Side-chain replacements in a minibinder against an NlpC/P60 domain-containing protein

The target is an NlpC/P60 domain-containing protein from Burkholderiales, possibly a single domain of it. Its site combines a helical stretch, neighbouring strands and their adjoining loops.

Target sequence: MAAPSIRTLSTLAPSLALTHATSAMDRGADLVGIPFEYGGRGPDKLDCYGLVMEMSRRNGYSLPDFGFADNQAMVASMMGVTMPQWEEIAPGPGAVVLMRIGRHIAHVGYMIDQHRMIHAWEQSHGVTIVTVDSWKQRIVGFYKHVG

Starting binder, 94 residues: DIRRILRDLEDELRRLRRDASRRGRRLIDEFLDDLRRLRRDPRALRDEERVRQVLYDAQDRFNRALPGNHPDLIRVIKLIMVFLERIDEYFENQ

Co-folded model of the target and the binder:
């Protein structure tokens, strides 16, 4: 069962259970440094989508697991097949960032505020936080899952 | 007090520097230099976006120079996350 995003929590939890936060988003500080591995779903290894799944779960929405992929071409194929389940949105906290790596649209990240994403990337060897601006040449778009 | 928040960040960076690799210390020194310049510029201190940009630029420099599993990168990223929260709170109360 998919939970709504943190921006829609007004229907699932009384808003005043969250009255103390000017930002209620879990930003994934404890995930920084977890090593990258294709197919990784945590807790000790994550791939790009595994990280996005965990961030989305923490922030109120359970993403489906589309399965294991062990290289960029397989990731790109899975992203292409699943695209009808996603709606393009403006960038901002909670948006999933879709990105090109080389010739493949094969990478995702999760926005943790208006300017930054957390992502697990093979070439950085693990989870880190970067600005979306530093990745703007690779970004295809920003998305939310709709089913 | 935004100057106090920035001084606290500098203090934490100096603590991290003691145990950092040679490359990590160089990156920390660059960040400390930028923070000192920021603290001495009253117009910049009133501009939330400019204050945040100093931290974002440091984050990006660390990411370009060090792999994601490097202890110096991990520690600085986590420190930046803590202080961006304090900076956000400061500006929300202005």

At the start, binder helix 4 lies against target strand residues R116 and T128 to T131, and the following loop meets target S124 and H125. Binder helix 5 covers target R27, A29, V32 and I129. All structures and outcomes here are computed predictions, with nothing measured in a laboratory. Each candidate is compared with the parent sequence, meaning the best design up to that point.

1. With D60S, L73V and M81H, the candidate comes out behind in the prediction. Binder S60 keeps the hydrogen bond to target T131, while V73 gives up a marginal contact with target T128. Binder H81 still meets target R27 and A29 but, unlike methionine, misses I129, and the pose shifts. Poorer nonpolar packing is a plausible cause, although the three effects cannot be separated.

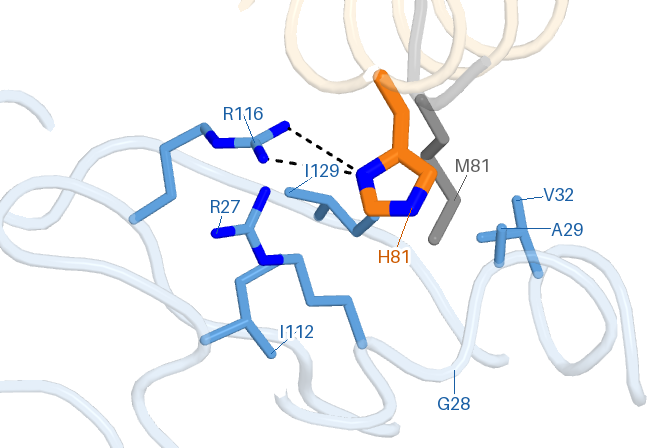
Binder M81H near target R27, A29 and I129, with the old side chain gray, the new one orange and target residues blue. Dashes in these pictures mark polar contacts in a single prediction; the text follows the consensus of the predictions, so the two can differ.

2. E49K, I77V and L84H together come out ahead in the prediction. Binder position 49 has no lasting target contact in either form, V77 retains target V32 and I129, and H84 retains target R116. The binder repositions, bringing its K78 against target V32 and its V82 and E85 against target H20, while its Q59 loses a hydrogen bond to target R116. Broader engagement of helix 5 may explain the gain. All three replacements enter the parent sequence.

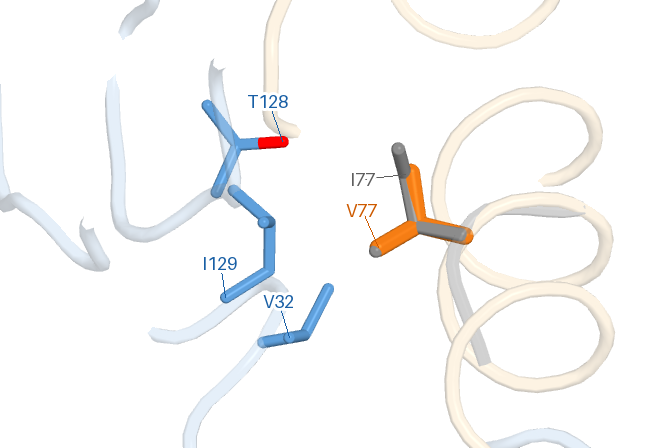
Binder I77V near target V32, T128 and I129, with the old binder superimposed on the new pose.

3. E89R comes out behind in the prediction. The binder's glutamate hydrogen-bonds to target H20, whereas arginine finds no stable partner, and binder V82 and E85 also lose their packing against H20. The carboxylate probably helps hold this end of helix 5 to the target helix.

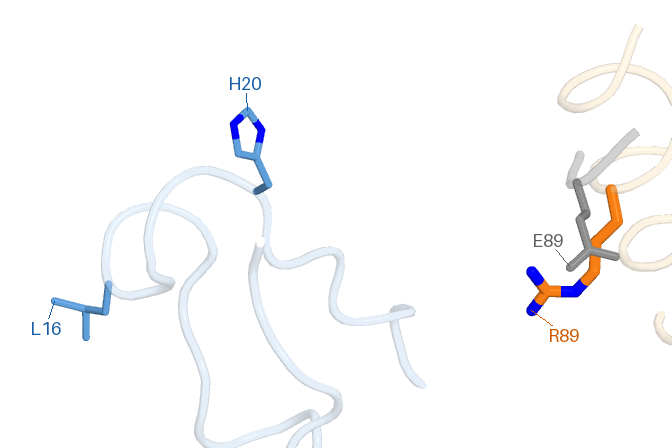
Binder E89R with target L16 and H20.

4. The candidate carrying D60S and K78N falls far behind in the prediction. In the parent sequence, binder D60 hydrogen-bonds to target T131 and K78 rests against target P4 and V32. Asparagine lacks lysine's long aliphatic stem, which may matter on this nonpolar patch, but the candidate cannot be placed reliably and its contacts are unknown.

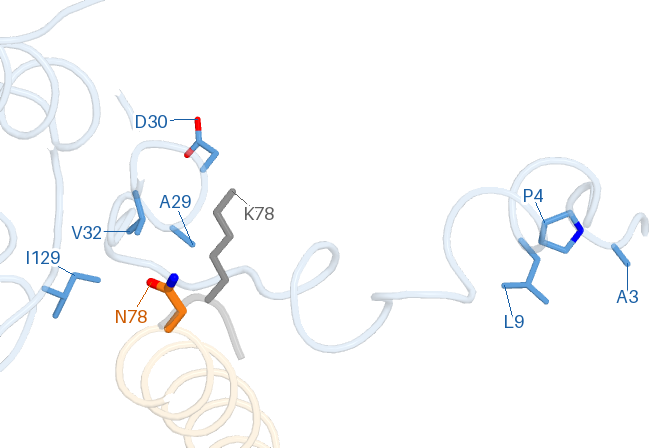
Binder K78N with target P4, A29, D30 and V32.

5. Combining K49R with E85F puts the candidate far behind in the prediction. Binder position 49 still has no regular target partner. Binder F85 covers the same target residues as the glutamate (H20, S23, A24 and R27) but cannot form its salt bridge with R27. Loss of that charge pair is the likelier cause, and a new contact between binder M81 and target A24 does not compensate.

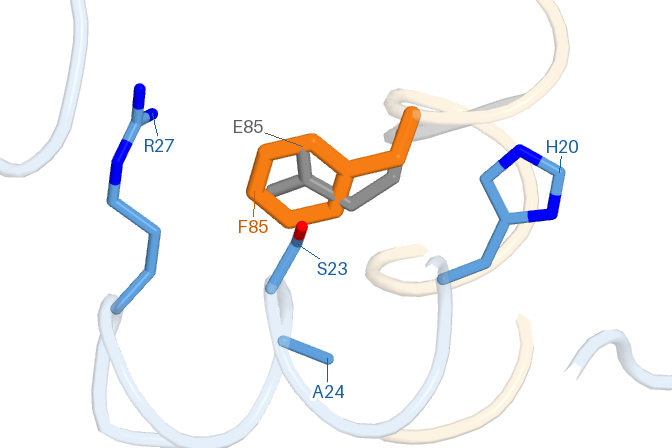
Binder E85F with target H20, S23, A24 and R27.

6. On its own, Y56F comes out behind in the prediction. Either ring on binder helix 4 lies against target H115, R116 and T131. The tyrosine hydroxyl appears to be useful, but the contacts do not show why.

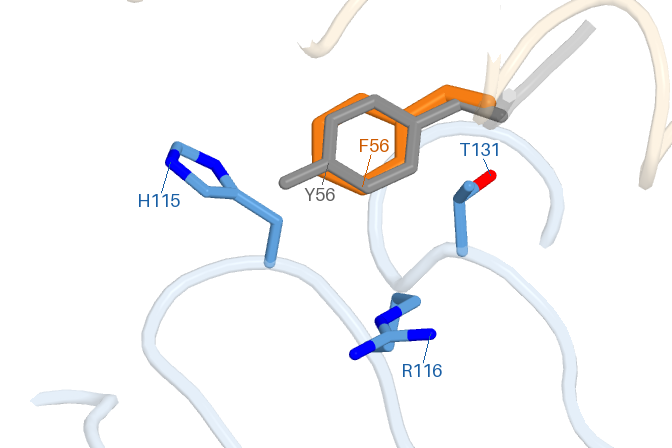
Binder Y56F beside target H115, R116 and T131.

7. K78A with L79S comes out far behind in the prediction, and no dependable complex emerges. Alanine removes most of the binder side chain that meets target P4 and V32. Binder L79 has no sustained contact with the target, so a polar serine there might instead disturb the binder's own packing. Either replacement could be responsible.

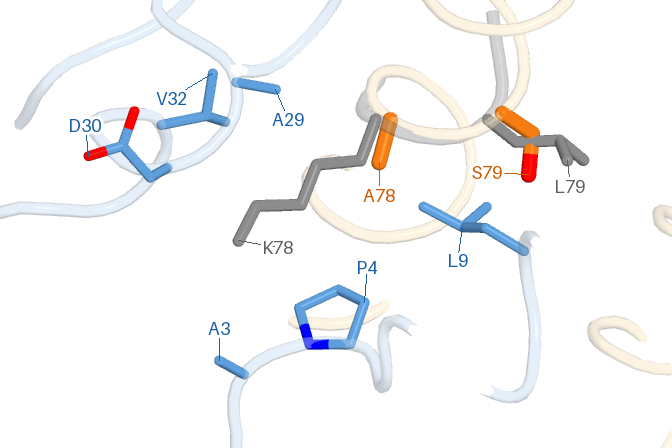
Binder K78A and L79S, overlaid on the earlier design's pose, with target P4, L9 and V32.

8. I74V comes out about level with the parent sequence in the prediction and is not retained. The shorter side chain on binder helix 5 keeps target V32 and loses G33, suggesting that the G33 contact contributes little here.

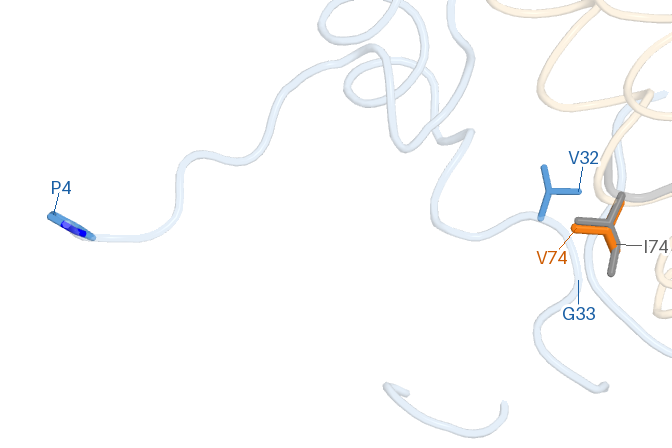
Binder I74V near target P4, V32 and G33.

9. The pair D60H and H84Q lands far behind in the prediction. Binder D60 previously hydrogen-bonds to target T131, and binder H84 lies against target R116. One replacement exchanges a small acid for a bulkier ring, and the other a ring for a flexible amide. The resulting placement is too uncertain to show which is tolerated less.

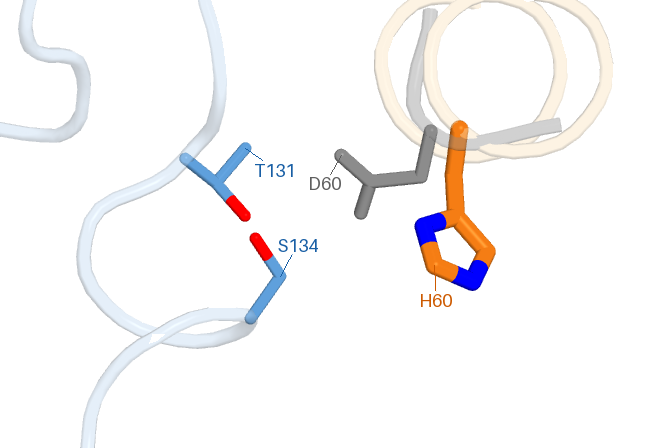
Binder D60H with target T131 and S134.

10. L73F comes out ahead in the prediction and joins the parent sequence. Leucine on binder helix 5 only grazes target T128, whereas phenylalanine packs against it, probably because the larger ring spans a gap. The gain comes even though binder Q59 loses its hydrogen bond to the backbone of target I129 and binder V77 loses contact with the same residue.

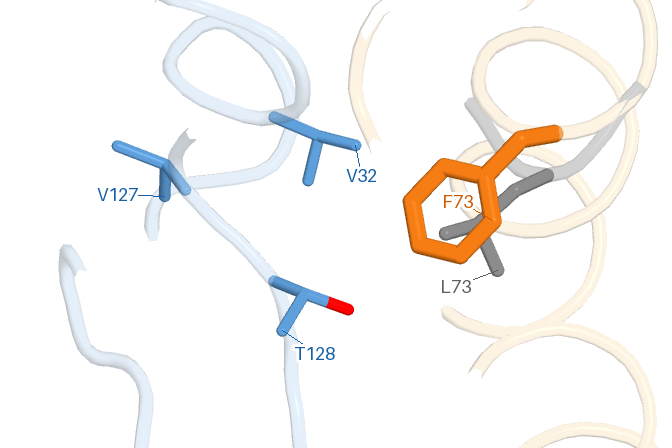
Binder L73F beside target V32, V127 and T128.

11. The reversion V77I comes out behind in the prediction. Both binder side chains contact target V32, and binder Q59 even regains its hydrogen bond to the target I129 backbone. Valine is thus preferred in this background, though the contacts offer no explanation. Crowding near binder F73, one helical turn away, is a possibility.

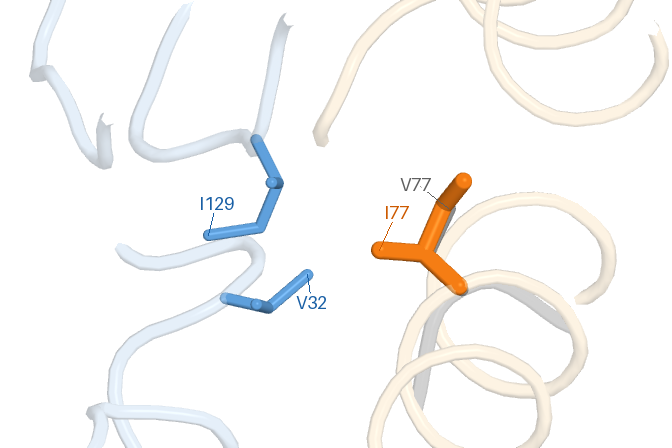
Binder V77I with target V32 and I129.

12. With E12S and E85R, the candidate ends far behind in the prediction and has no reliable docking position. In the parent sequence, E12 on binder helix 1 touches target A13 and hydrogen-bonds to S15, while binder E85 pairs with target R27. Arginine would set like charges together there, a plausible penalty, although E12S may also contribute.

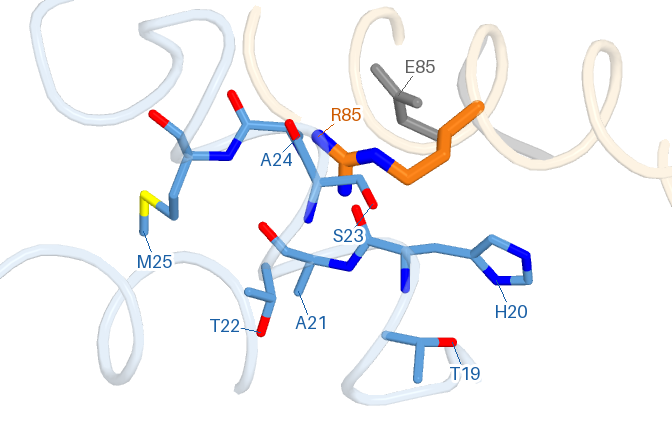
Binder E85R, overlaid on the earlier design's pose, with target H20, S23 and A24.

13. V82D plus E85F comes out far behind in the prediction. Binder V82 ordinarily sits against target L16 and H20, where aspartate would bring charge into a partly nonpolar contact. E85F again removes the acid that pairs with target R27. Both explanations rest on the parent's structure, since the candidate's placement is unresolved.

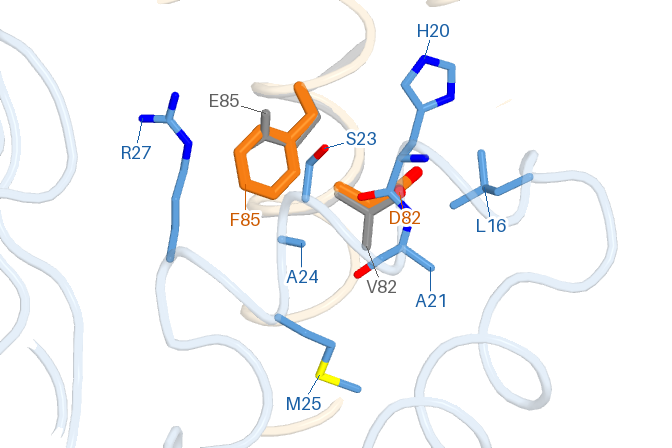
Binder E85F and V82D, overlaid on the earlier design's pose, with target L16, H20 and R27.

14. N63S and H84Q leave the candidate far behind in the prediction. Binder N63 hydrogen-bonds to target T128 and the I129 backbone, but the shorter serine does neither and only brushes V130. Binder Q84 makes glancing contact with target R27 and R116 in place of histidine's packing against R116. The pose shifts, and binder E12 and P67 lose contacts while Q59 and D60 gain hydrogen bonds. The missing amide at position 63 seems important, but its effect is not isolated.

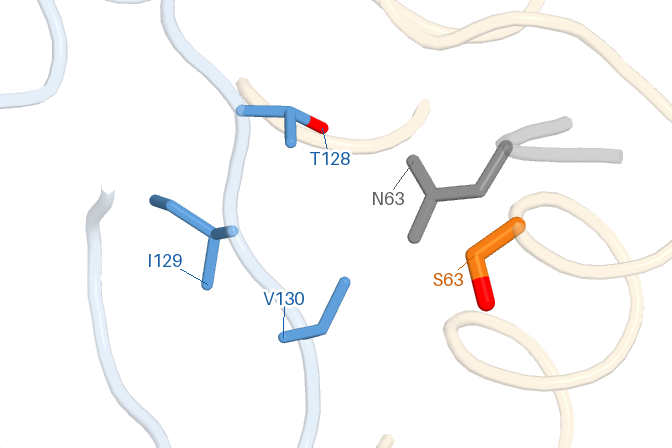
Binder N63S beside target T128, I129 and V130.

15. R14E with L55F comes out ahead in the prediction, and both replacements are carried forward. Neither position, on binder helices 1 and 4 respectively, has a persistent target contact before or after. Elsewhere, binder F73 gains target V32, binder E12 loses its hydrogen bond to target S15, and binder K78 leaves target L9. An indirect effect on the binder's packing or charge is possible, but the contacts do not settle the cause.

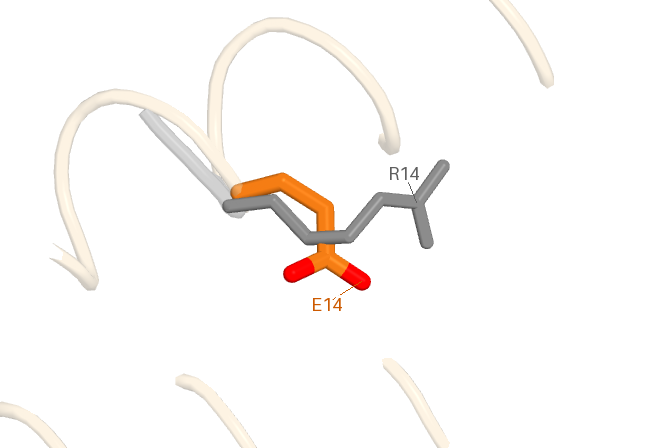
Binder R14E, with no target residue near enough to be drawn.

16. F73I comes out behind in the prediction. The binder's ring rests on target V32 and T128, whereas isoleucine merely skims T128. New contacts from binder V77 to target I129 and from binder M81 to target G28 do not make up the difference. Like leucine earlier, isoleucine seems to lack the necessary reach.

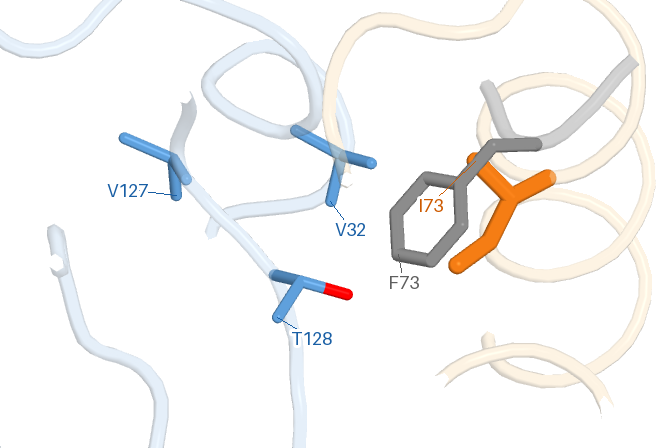
Binder F73I near target V32, V127 and T128.

The best design overall is candidate 15, which comes out far ahead of the starting binder in the prediction. It carries R14E, E49K, L55F, L73F, I77V and L84H, and its interface is modelled with confidence.

Final sequence: DIRRILRDLEDELERLRRDASRRGRRLIDEFLDDLRRLRRDPRALRDEKRVRQVFYDAQDRFNRALPGNHPDFIRVVKLIMVFHERIDEYFENQ

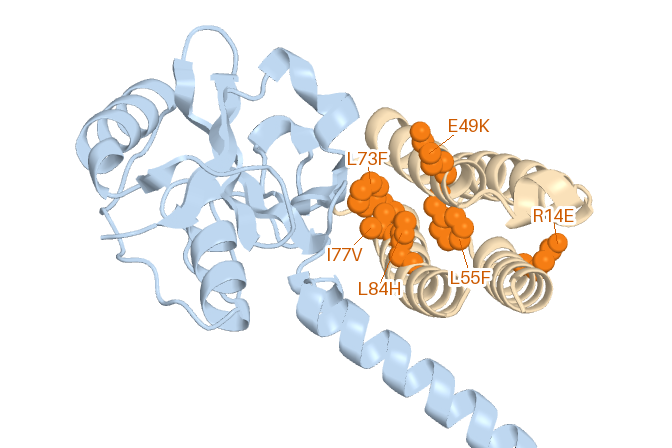
The whole final complex, with the target pale blue, the binder pale orange and side chains that differ from the start as orange spheres.

Along the target strands, the predictions favor a binder with tyrosine at position 56, against target R116 and T131, and asparagine at 63, hydrogen-bonded to target T128 and the I129 backbone. Binder Q59 adds packing against I129, while binder P67 and G68 meet target H125 and S124.

On helix 5, they favor closely fitted nonpolar side chains: phenylalanine at 73 across target V32 and T128, a small valine at 77 against V32, and either isoleucine or valine at 74. The favored design also has a long K78, a flexible nonpolar M81, an uncharged V82 and an H84 that hydrogen-bonds to target R116, although evidence for these comes only from combined replacements. Toward the target helix, the predictions favor acids, with binder E85 and D88 forming salt bridges to target R27 and binder E89 hydrogen-bonding to target H20.

For predicted binding, the changes to avoid are removing the acids at binder positions 85 and 89, dropping the hydroxyl at 56, exchanging the ring at 73 for a smaller aliphatic group, and enlarging 77 to isoleucine. With less certainty, the predictions also disfavor shortening 63 or 78 and placing an acid at 82.